# A nanobody against a site-specific integrase

The surface this nanobody covers consists of two helical stretches and the loop between them, with aromatic, aliphatic and charged side chains close together. It belongs to a site-specific integrase from Anaerotignum sp., and the sequence may represent just one domain of that protein.

Target sequence: MKEIRLTAESINTFLQKKTEDGNKPETITEYRRILLALRKWMLPDTALQKETLQQWKIYMQSEGILAVRTINRRLTAVNQFLDFAGERNWQVSCIRLEEKQF

Starting nanobody (VHH): QVQLQESGGGLVQAGGSLRLSCAASGRTASIITTGWFRKAPGKEREFVAAINRYLNREYYADSVKGRFAFSRDNAKNTVYLQMNSLKPEDTAVYYCVAVKRPPDDIYDPSDYDYWGQGTQVTVSS

Co-folded model of the target and the binder:
């Protein structure tokens, strides 16, 4: 089973790819902050599992501090990391916003 | 607001076993880490064990690894610490601990916001 870890190296490699794709520096800084927040939540073990992002989503909702839009921005960033790492099946859908129906 | 209540302490002979329980009540849904610290006479509080409840990952002090284990039932508000092959140096007051925010260091007692009142474990030779 492939092991995917949130390390300084794996985060930097992902962010270098995002930079090469043309993302702005402030977007790269935000991606880094989000990935480091997930890593801290996981410590001391940095190995991702198929349930990791879903559990983080549940935790952030249960904590009740972050706005839904902030939680969704975090989920989107980690979903992009998971796509980069080759594990799209571990991705998690964003929380449905009441005003999404435009 | 979280309250932690330990039980299961007592006097046991060296080589014996005890199972500690920690029941959590109140606003428990956002607890990320539950664990145990112990305070022996003349020593600082020492990390014993912790579990990340979301990732179901367990961590043990080297001094208890292989002898102590988390044990769980279907109730998610109660965790157990099974203590086997007890030694006199395991004698201490054992505290259940919890934290709702990500700890900076799961081994550091200052990272835990909620503490039980403690239960005495005494291991005689």
């Amino acid at each position: 089973m492939k092991e995917i870890r949130l390390t300084a190296e794996s985060i930097n490699t992902f962010l270098q790819k995002k930079t090469e794709d043309g993302n702005k520096p402030e977007t790269i800084t935000e991606y880094r902050r989000i990935l480091l927040a997930l890593r801290k939540w996981m410590l001391p073990d940095t190995a991702l599992q198929k349930e990791t992002l879903q559990q983080w989503k549940i935790y952030m909702q249960s904590e009740g501090i972050l706005a839904v839009r902030t939680i969704n921005r975090r989920l989107t960033a980690v979903n992009q990391f998971l796509d980069f790492a080759g594990e799209r099946n571990w991705q998690v859908s964003c929380i449905r916003l009441e005003e999404k129906q435009f | 607001q979280v309250q932690l209540q330990e039980s299961g302490g007592g006097l046991v002979q060296a080589g014996g076993s005890l199972r500690l329980s920690c029941a959590a009540s109140g606003r428990t849904a956002s607890i990320i880490t539950t664990g145990w610290f112990r305070k022996a006479p003349g020593k600082e509080r020492e990390f014993v064990a912790a579990i990340n409840r979301y990732l179901n990952r367990e961590y043990y002090a080297d001094s208890v690894k292989g002898r102590f284990a988390f044990s769980r039932d279907n109730a998610k508000n109660t965790v157990y610490l099974q203590m086997n092959s007890l030694k006199p140096e395991d004698t201490a007051v054992y505290y259940c601990v919890a934290v709702k925010r990500p700890p900076d260091d799961i081994y550091d007692p200052s990272d835990y916001d909620y503490w039980g009142q403690g239960t005495q474990v005494t291991v005689s030779s």

All structures and outcomes here are computed rather than measured, with changes in binding reflecting how a structure predictor rates each variant's interface. Residues are numbered sequentially along each chain, not by an antibody scheme. Each variant is made from, and compared with, the best design so far, called the incumbent.

## 1. Ile106Val

The nanobody's Ile106, in CDR3, rests against Pro44 in the target's loop. What happens if it becomes valine?

The mutation is expected to hurt binding. The variant has no reliable pose from which to read contacts, but valine is one carbon smaller and may reach the proline ring less well.

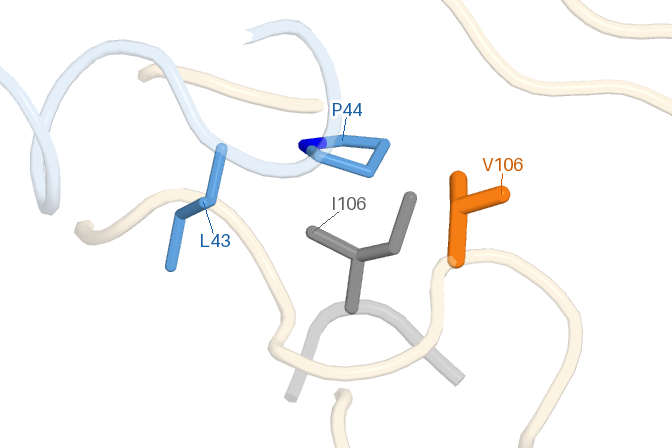
Ile106Val near target Leu43 and Pro44, with the old side chain in gray, the new one in orange and target residues in blue. The close-ups each come from a single predicted structure, whose polar contacts are dashed; the text counts only contacts that most of the models share.

## 2. Arg57Glu/Ile106Val

Arg57 in CDR2 forms a salt bridge with target Asp45 and hydrogen bonds to the backbone of Asp45 and Ala47. How does reversing its charge fare, together with valine in place of the Ile106 that touches target Pro44?

This pair is also expected to hurt, and its placement is uncertain. Glutamate would plausibly repel Asp45, but the valine is unfavorable by itself, so the charge reversal's share is unknown.

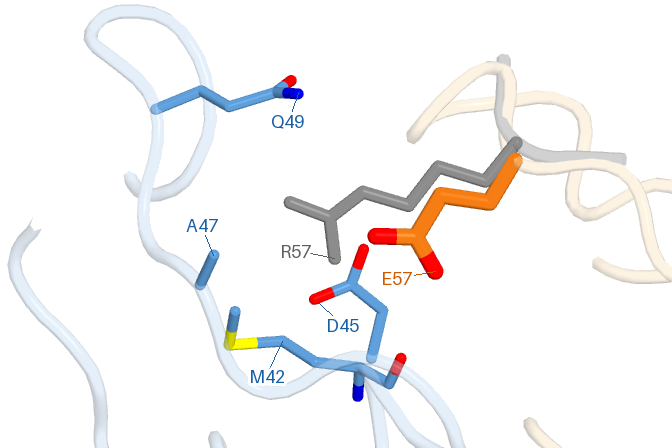
Arg57Glu near target Met42, Asp45, Ala47 and Gln49, with the variant laid onto the earlier design's pose.

## 3. Tyr54Phe

Tyr54 in CDR2 lies against the target's Trp41, Ile58 and Tyr59. What does removing its hydroxyl do?

Predicted binding is about unchanged, and the starting design remains the incumbent. Phenylalanine could presumably offer the same ring contacts, though the modelled pose is too unsure to confirm this.

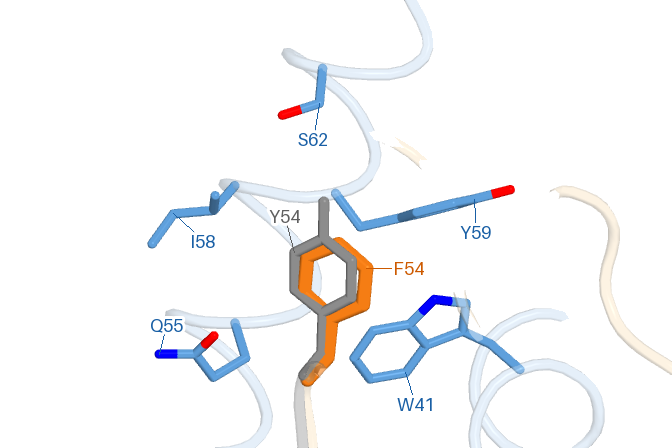
Tyr54Phe among target Trp41, Gln55, Ile58, Tyr59 and Ser62.

## 4. Ala29Ile

Ala29 in CDR1 touches Ser62 on a target helix. How does a larger, branched side chain do here?

Isoleucine is expected to hurt. No dependable pose emerges, so it is only an inference that the extra bulk fits poorly beside the small, polar serine.

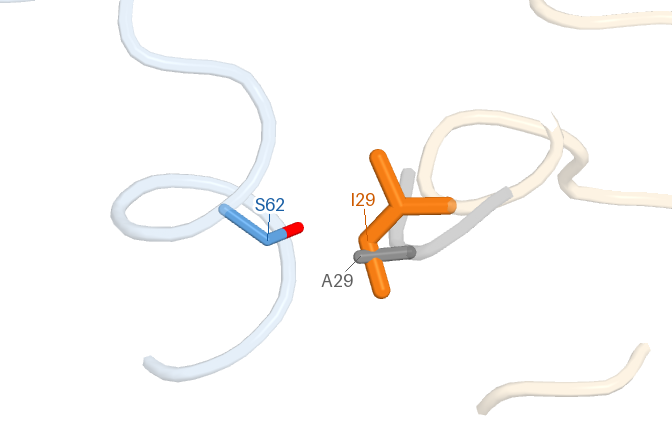
Ala29Ile beside target Ser62.

## 5. Ile32Glu

Ile32 in CDR1 contacts the rings of target Trp41 and Tyr59. What follows from putting glutamate there?

The change is expected to hurt binding and leaves the complex poorly defined. A likely reason is that a carboxylate pressed against aromatic rings gives up water without gaining a charged partner.

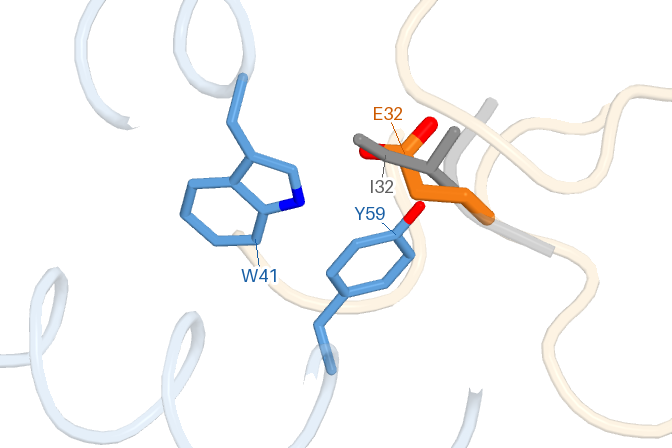
Ile32Glu beside target Trp41 and Tyr59.

## 6. Tyr54Phe/Pro103Arg

Pro103 in CDR3 has no consistent contact with the target, while Tyr54 meets target Trp41, Ile58 and Tyr59. What is the effect of arginine at 103 with phenylalanine at 54?

Together they are expected to hurt, with no trustworthy pose. Since Tyr54Phe alone is about neutral in this background, suspicion falls on the arginine. Its positive charge may be unwelcome near target Lys40, which the neighboring Pro102 and Asp104 contact in the incumbent.

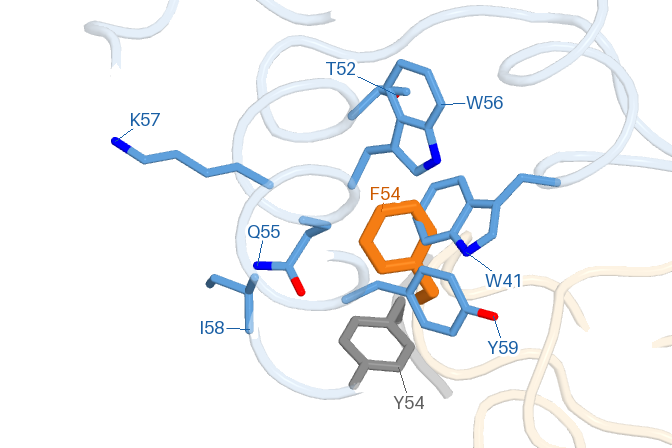
Tyr54Phe near target Trp41, Gln55, Ile58 and Tyr59, with the variant laid onto the earlier design's pose.

## 7. Ile32Leu/Pro103Asp

Ile32 sits against target Trp41 and Tyr59, and Pro103 lacks a regular partner. How do leucine and aspartate fare in their places?

The combination is expected to help greatly, and it becomes the incumbent. Leu32 lies against Trp41, and Asp103 forms a salt bridge with target Lys40, replacing the one from the nanobody's Asp104. Elsewhere in the nanobody, Ser30 gains contact with target Glu63, while Pro102 loses Lys40 and Trp41.

Leucine's different branching may suit the tryptophan, and aspartate complements the lysine's charge. Neither mutation is tested alone, so the credit belongs to the pair.

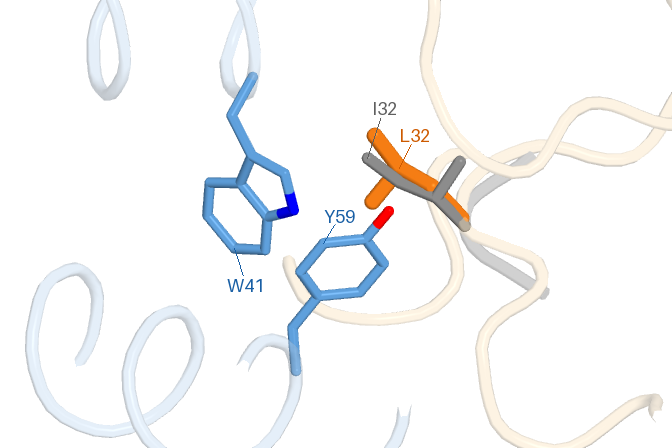
Ile32Leu beside target Trp41 and Tyr59.

## 8. Asn52His

Asn52 in CDR2 only grazes target Trp41. What does histidine make of this position?

Histidine is expected to help, and it is carried forward with Leu32 and Asp103. It hydrogen bonds to the backbone of Trp41 and nestles against target Trp41 and Met42. The imidazole ring probably suits the spot because it offers both a polar group and a flat packing face.

The nanobody's Pro102 also regains target Lys40 and Trp41, while the Asp103 salt bridge disappears. That bridge thus seems dispensable in this design.

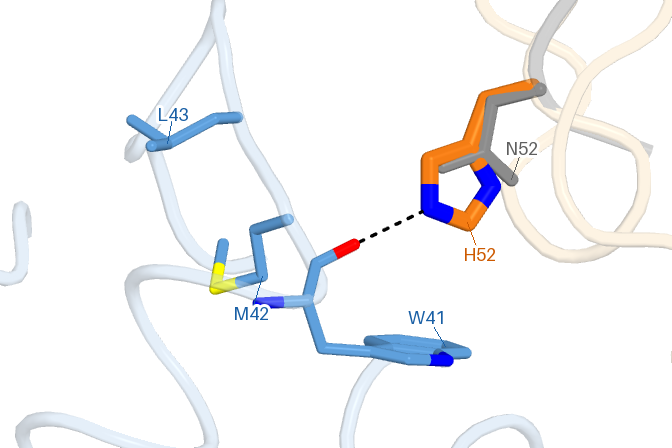
Asn52His beside target Trp41, Met42 and Leu43.

## 9. Tyr59Arg

The nanobody has its own Tyr59, in CDR2, which covers Pro44 and Asp45 of the target's loop. How does arginine compare?

This mutation is expected to hurt badly. Arg59 makes only glancing contact with Pro44 and Asp45, and the nanobody's Pro102 loses target Lys40. Despite the nearby aspartate, no new salt bridge appears. The position seems to call for a flat ring against the proline more than a complementary charge.

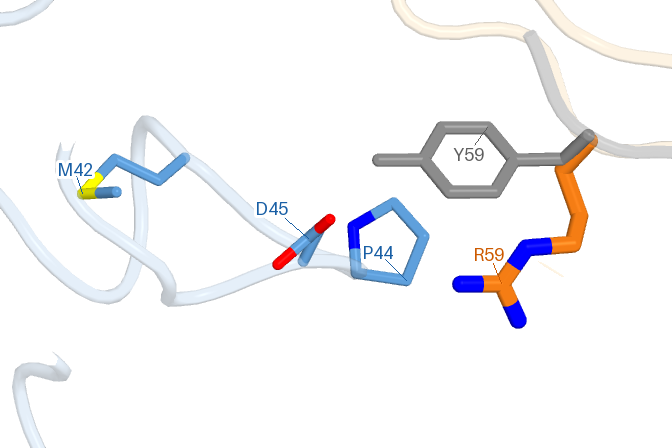
The nanobody's Tyr59Arg near target Met42, Pro44 and Asp45.

## 10. Tyr59Leu

What if the same nanobody tyrosine, lying over target Pro44 and Asp45, becomes leucine?

Leucine is expected to hurt as well, though less than arginine. It scarcely reaches Pro44, and the nanobody's Arg57 loses a hydrogen bond to target Gln49 that is present in the incumbent. Hydrophobicity alone is apparently not enough, and the tyrosine's reach and broad face probably matter.

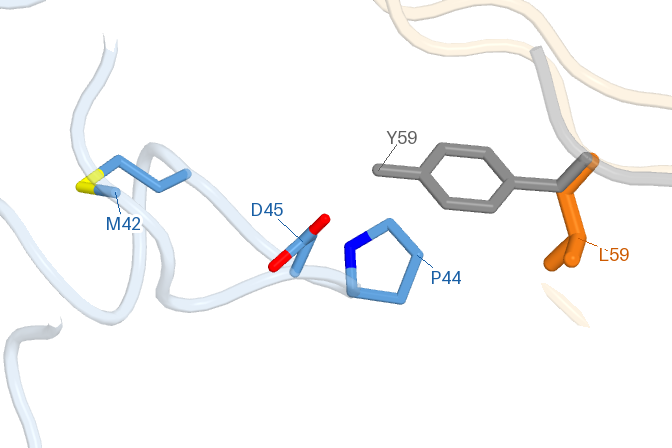
The nanobody's Tyr59Leu near target Met42, Pro44 and Asp45.

## 11. Tyr54Trp/Leu55Asp

In the incumbent, Tyr54 contacts target Trp41, Gln55, Ile58 and Tyr59, while its CDR2 neighbor Leu55 contacts target Trp41, Met42, Thr52 and Gln55. What comes of a larger ring at 54 and an acid at 55?

The pair is expected to hurt severely, and the nanobody can no longer be placed with confidence. Tryptophan may crowd the helix, and aspartate would bring charge into a largely nonpolar cluster. Either or both could be responsible.

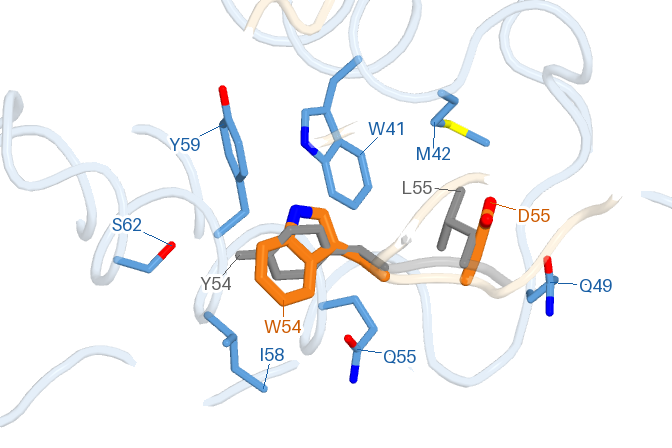
Tyr54Trp/Leu55Asp near target Trp41, Met42, Gln55, Ile58 and Tyr59, with the variant laid onto the earlier design's pose.

## 12. Arg57Glu/Tyr59Asn

Arg57 pairs with target Asp45 and hydrogen bonds to Gln49 and the backbone of Asp45 and Ala47. The nanobody's Tyr59 lies on Pro44 and Asp45 of the same loop. How do glutamate and asparagine fare here?

These mutations are expected to hurt a great deal, and no convincing pose remains. Glutamate cannot donate arginine's hydrogen bonds and would face a like charge, while asparagine has no ring to lay on the proline. The hold on the loop probably weakens, though the two effects cannot be separated.

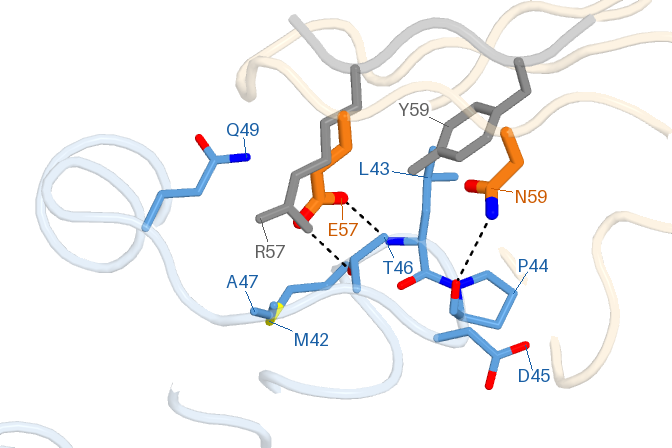
Arg57Glu/Tyr59Asn along the target loop, including Pro44, Asp45, Ala47 and Gln49.

## 13. Leu55Pro

Leu55 sits among target Trp41, Met42, Thr52 and Gln55. What does proline do in its place?

Even alone, this change is expected to hurt heavily, and the pose becomes uncertain. Proline lacks leucine's reach and restricts the backbone, so it may both vacate the cluster and distort CDR2. A need for leucine's nonpolar bulk would also fit the result for the variant carrying Asp55.

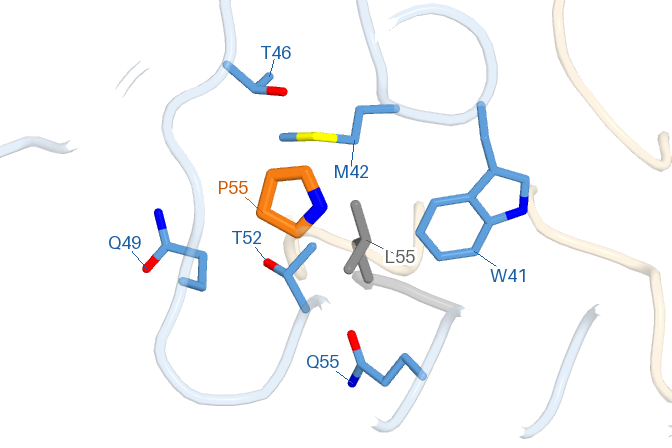
Leu55Pro among target Trp41, Met42, Thr52 and Gln55.

## 14. Leu32Val/Ile106Pro

In the incumbent, Leu32 touches both Trp41 and Tyr59 of the target, and Ile106 touches its Pro44. What is the effect of two smaller nonpolar residues?

The smaller pair is expected to hurt. Both new residues keep the same partners, and the nanobody's Asp104 gains contact with target Leu43. However, its Arg57 loses the hydrogen bond to target Gln49, and its Pro102 loses target Lys40. Smaller side chains may shift how the nanobody sits, but neither mutation can be singled out.

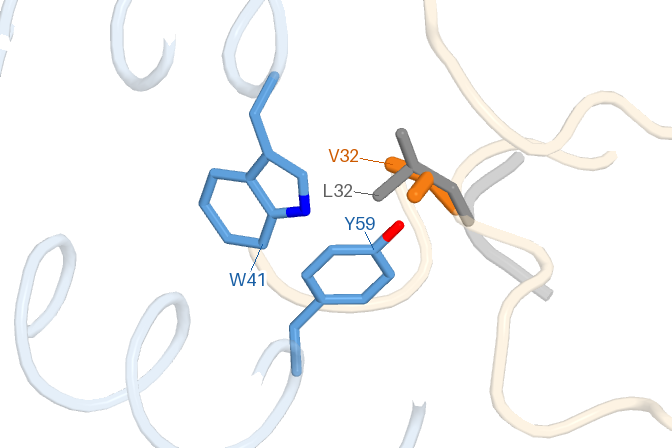
Leu32Val beside target Trp41 and Tyr59.

## 15. Leu32Tyr

Leu32 faces the rings of target Trp41 and Tyr59. How does an aromatic residue compare?

Tyrosine is expected to hurt. It still meets both rings, and the nanobody's Asp104 picks up target Leu43. But CDR3 loses Pro102's contact with Trp41 and a backbone hydrogen bond from Lys100 to target Tyr59. The bulkier side chain probably nudges CDR3 away from those same rings.

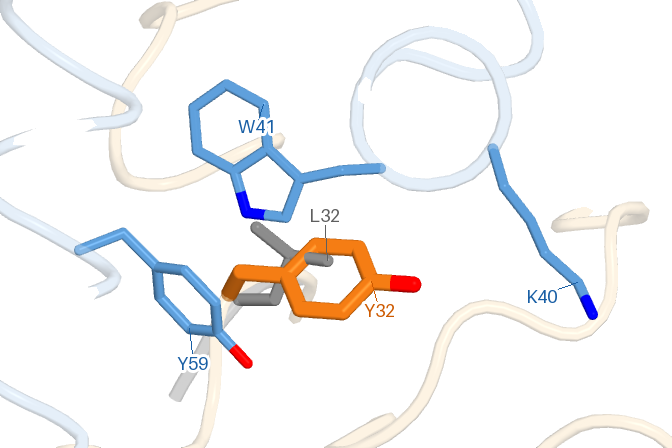
Leu32Tyr near target Lys40, Trp41 and Tyr59.

## 16. Tyr54Phe

Tyr54 contacts target Trp41, Gln55, Ile58 and Tyr59. What does removing its hydroxyl do now that the incumbent carries Leu32, His52 and Asp103?

Here the mutation is expected to help, and the variant takes over as incumbent. Phe54 keeps the same partners, so the contacts do not explain the gain. Perhaps a purely nonpolar ring suits this patch once the surrounding interface is settled. Its neutral result in the starting design shows that a mutation's predicted value can depend on its background.

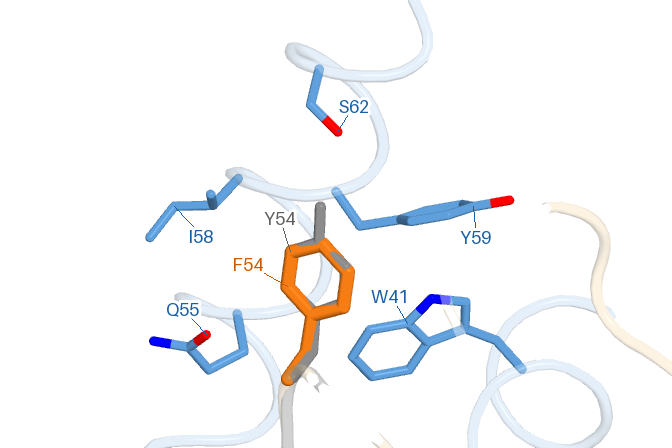
Tyr54Phe against target Trp41, Gln55, Ile58, Tyr59 and Ser62.

## What this target wants from a binder

The best design overall is Ile32Leu/Asn52His/Tyr54Phe/Pro103Asp. It is predicted to bind far better than the starting nanobody, with a confidently modelled interface.

Final sequence: QVQLQESGGGLVQAGGSLRLSCAASGRTASILTTGWFRKAPGKEREFVAAIHRFLNREYYADSVKGRFAFSRDNAKNTVYLQMNSLKPEDTAVYYCVAVKRPDDDIYDPSDYDYWGQGTQVTVSS

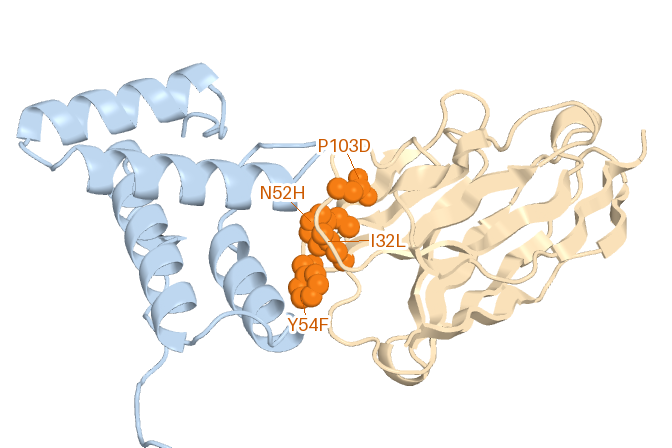
The whole final complex, with the target in pale blue, the nanobody in pale orange and the side chains that differ from the start as orange spheres.

The predictions favor close packing around target Trp41, which the nanobody's Leu32, His52, Phe54, Leu55 and Pro102 surround. They prefer a medium-sized aliphatic residue at 32, histidine at 52 for packing and a backbone hydrogen bond, phenylalanine at 54 and leucine at 55. Nearby, the nanobody's Lys100 backbone hydrogen bonds to target Tyr59, and its Ser30 meets target Ser62 and Glu63.

On the target's loop, they favor the nanobody's Tyr59 and Ile106 against Pro44. Its Arg57 supplies positive charge for Asp45 and hydrogen bonds to the loop, although it is only ever replaced alongside another mutation. Aspartate at nanobody position 103 comes with a favorable pair, but its own contribution is unresolved.

In the nanobody, the predictions argue against isoleucine at 29, glutamate or tyrosine at 32, proline at 55, arginine or leucine at 59, and valine at 106. With less certainty, because the evidence comes from paired mutations, they also discourage acids at 55 and 57, tryptophan at 54 and arginine at 103.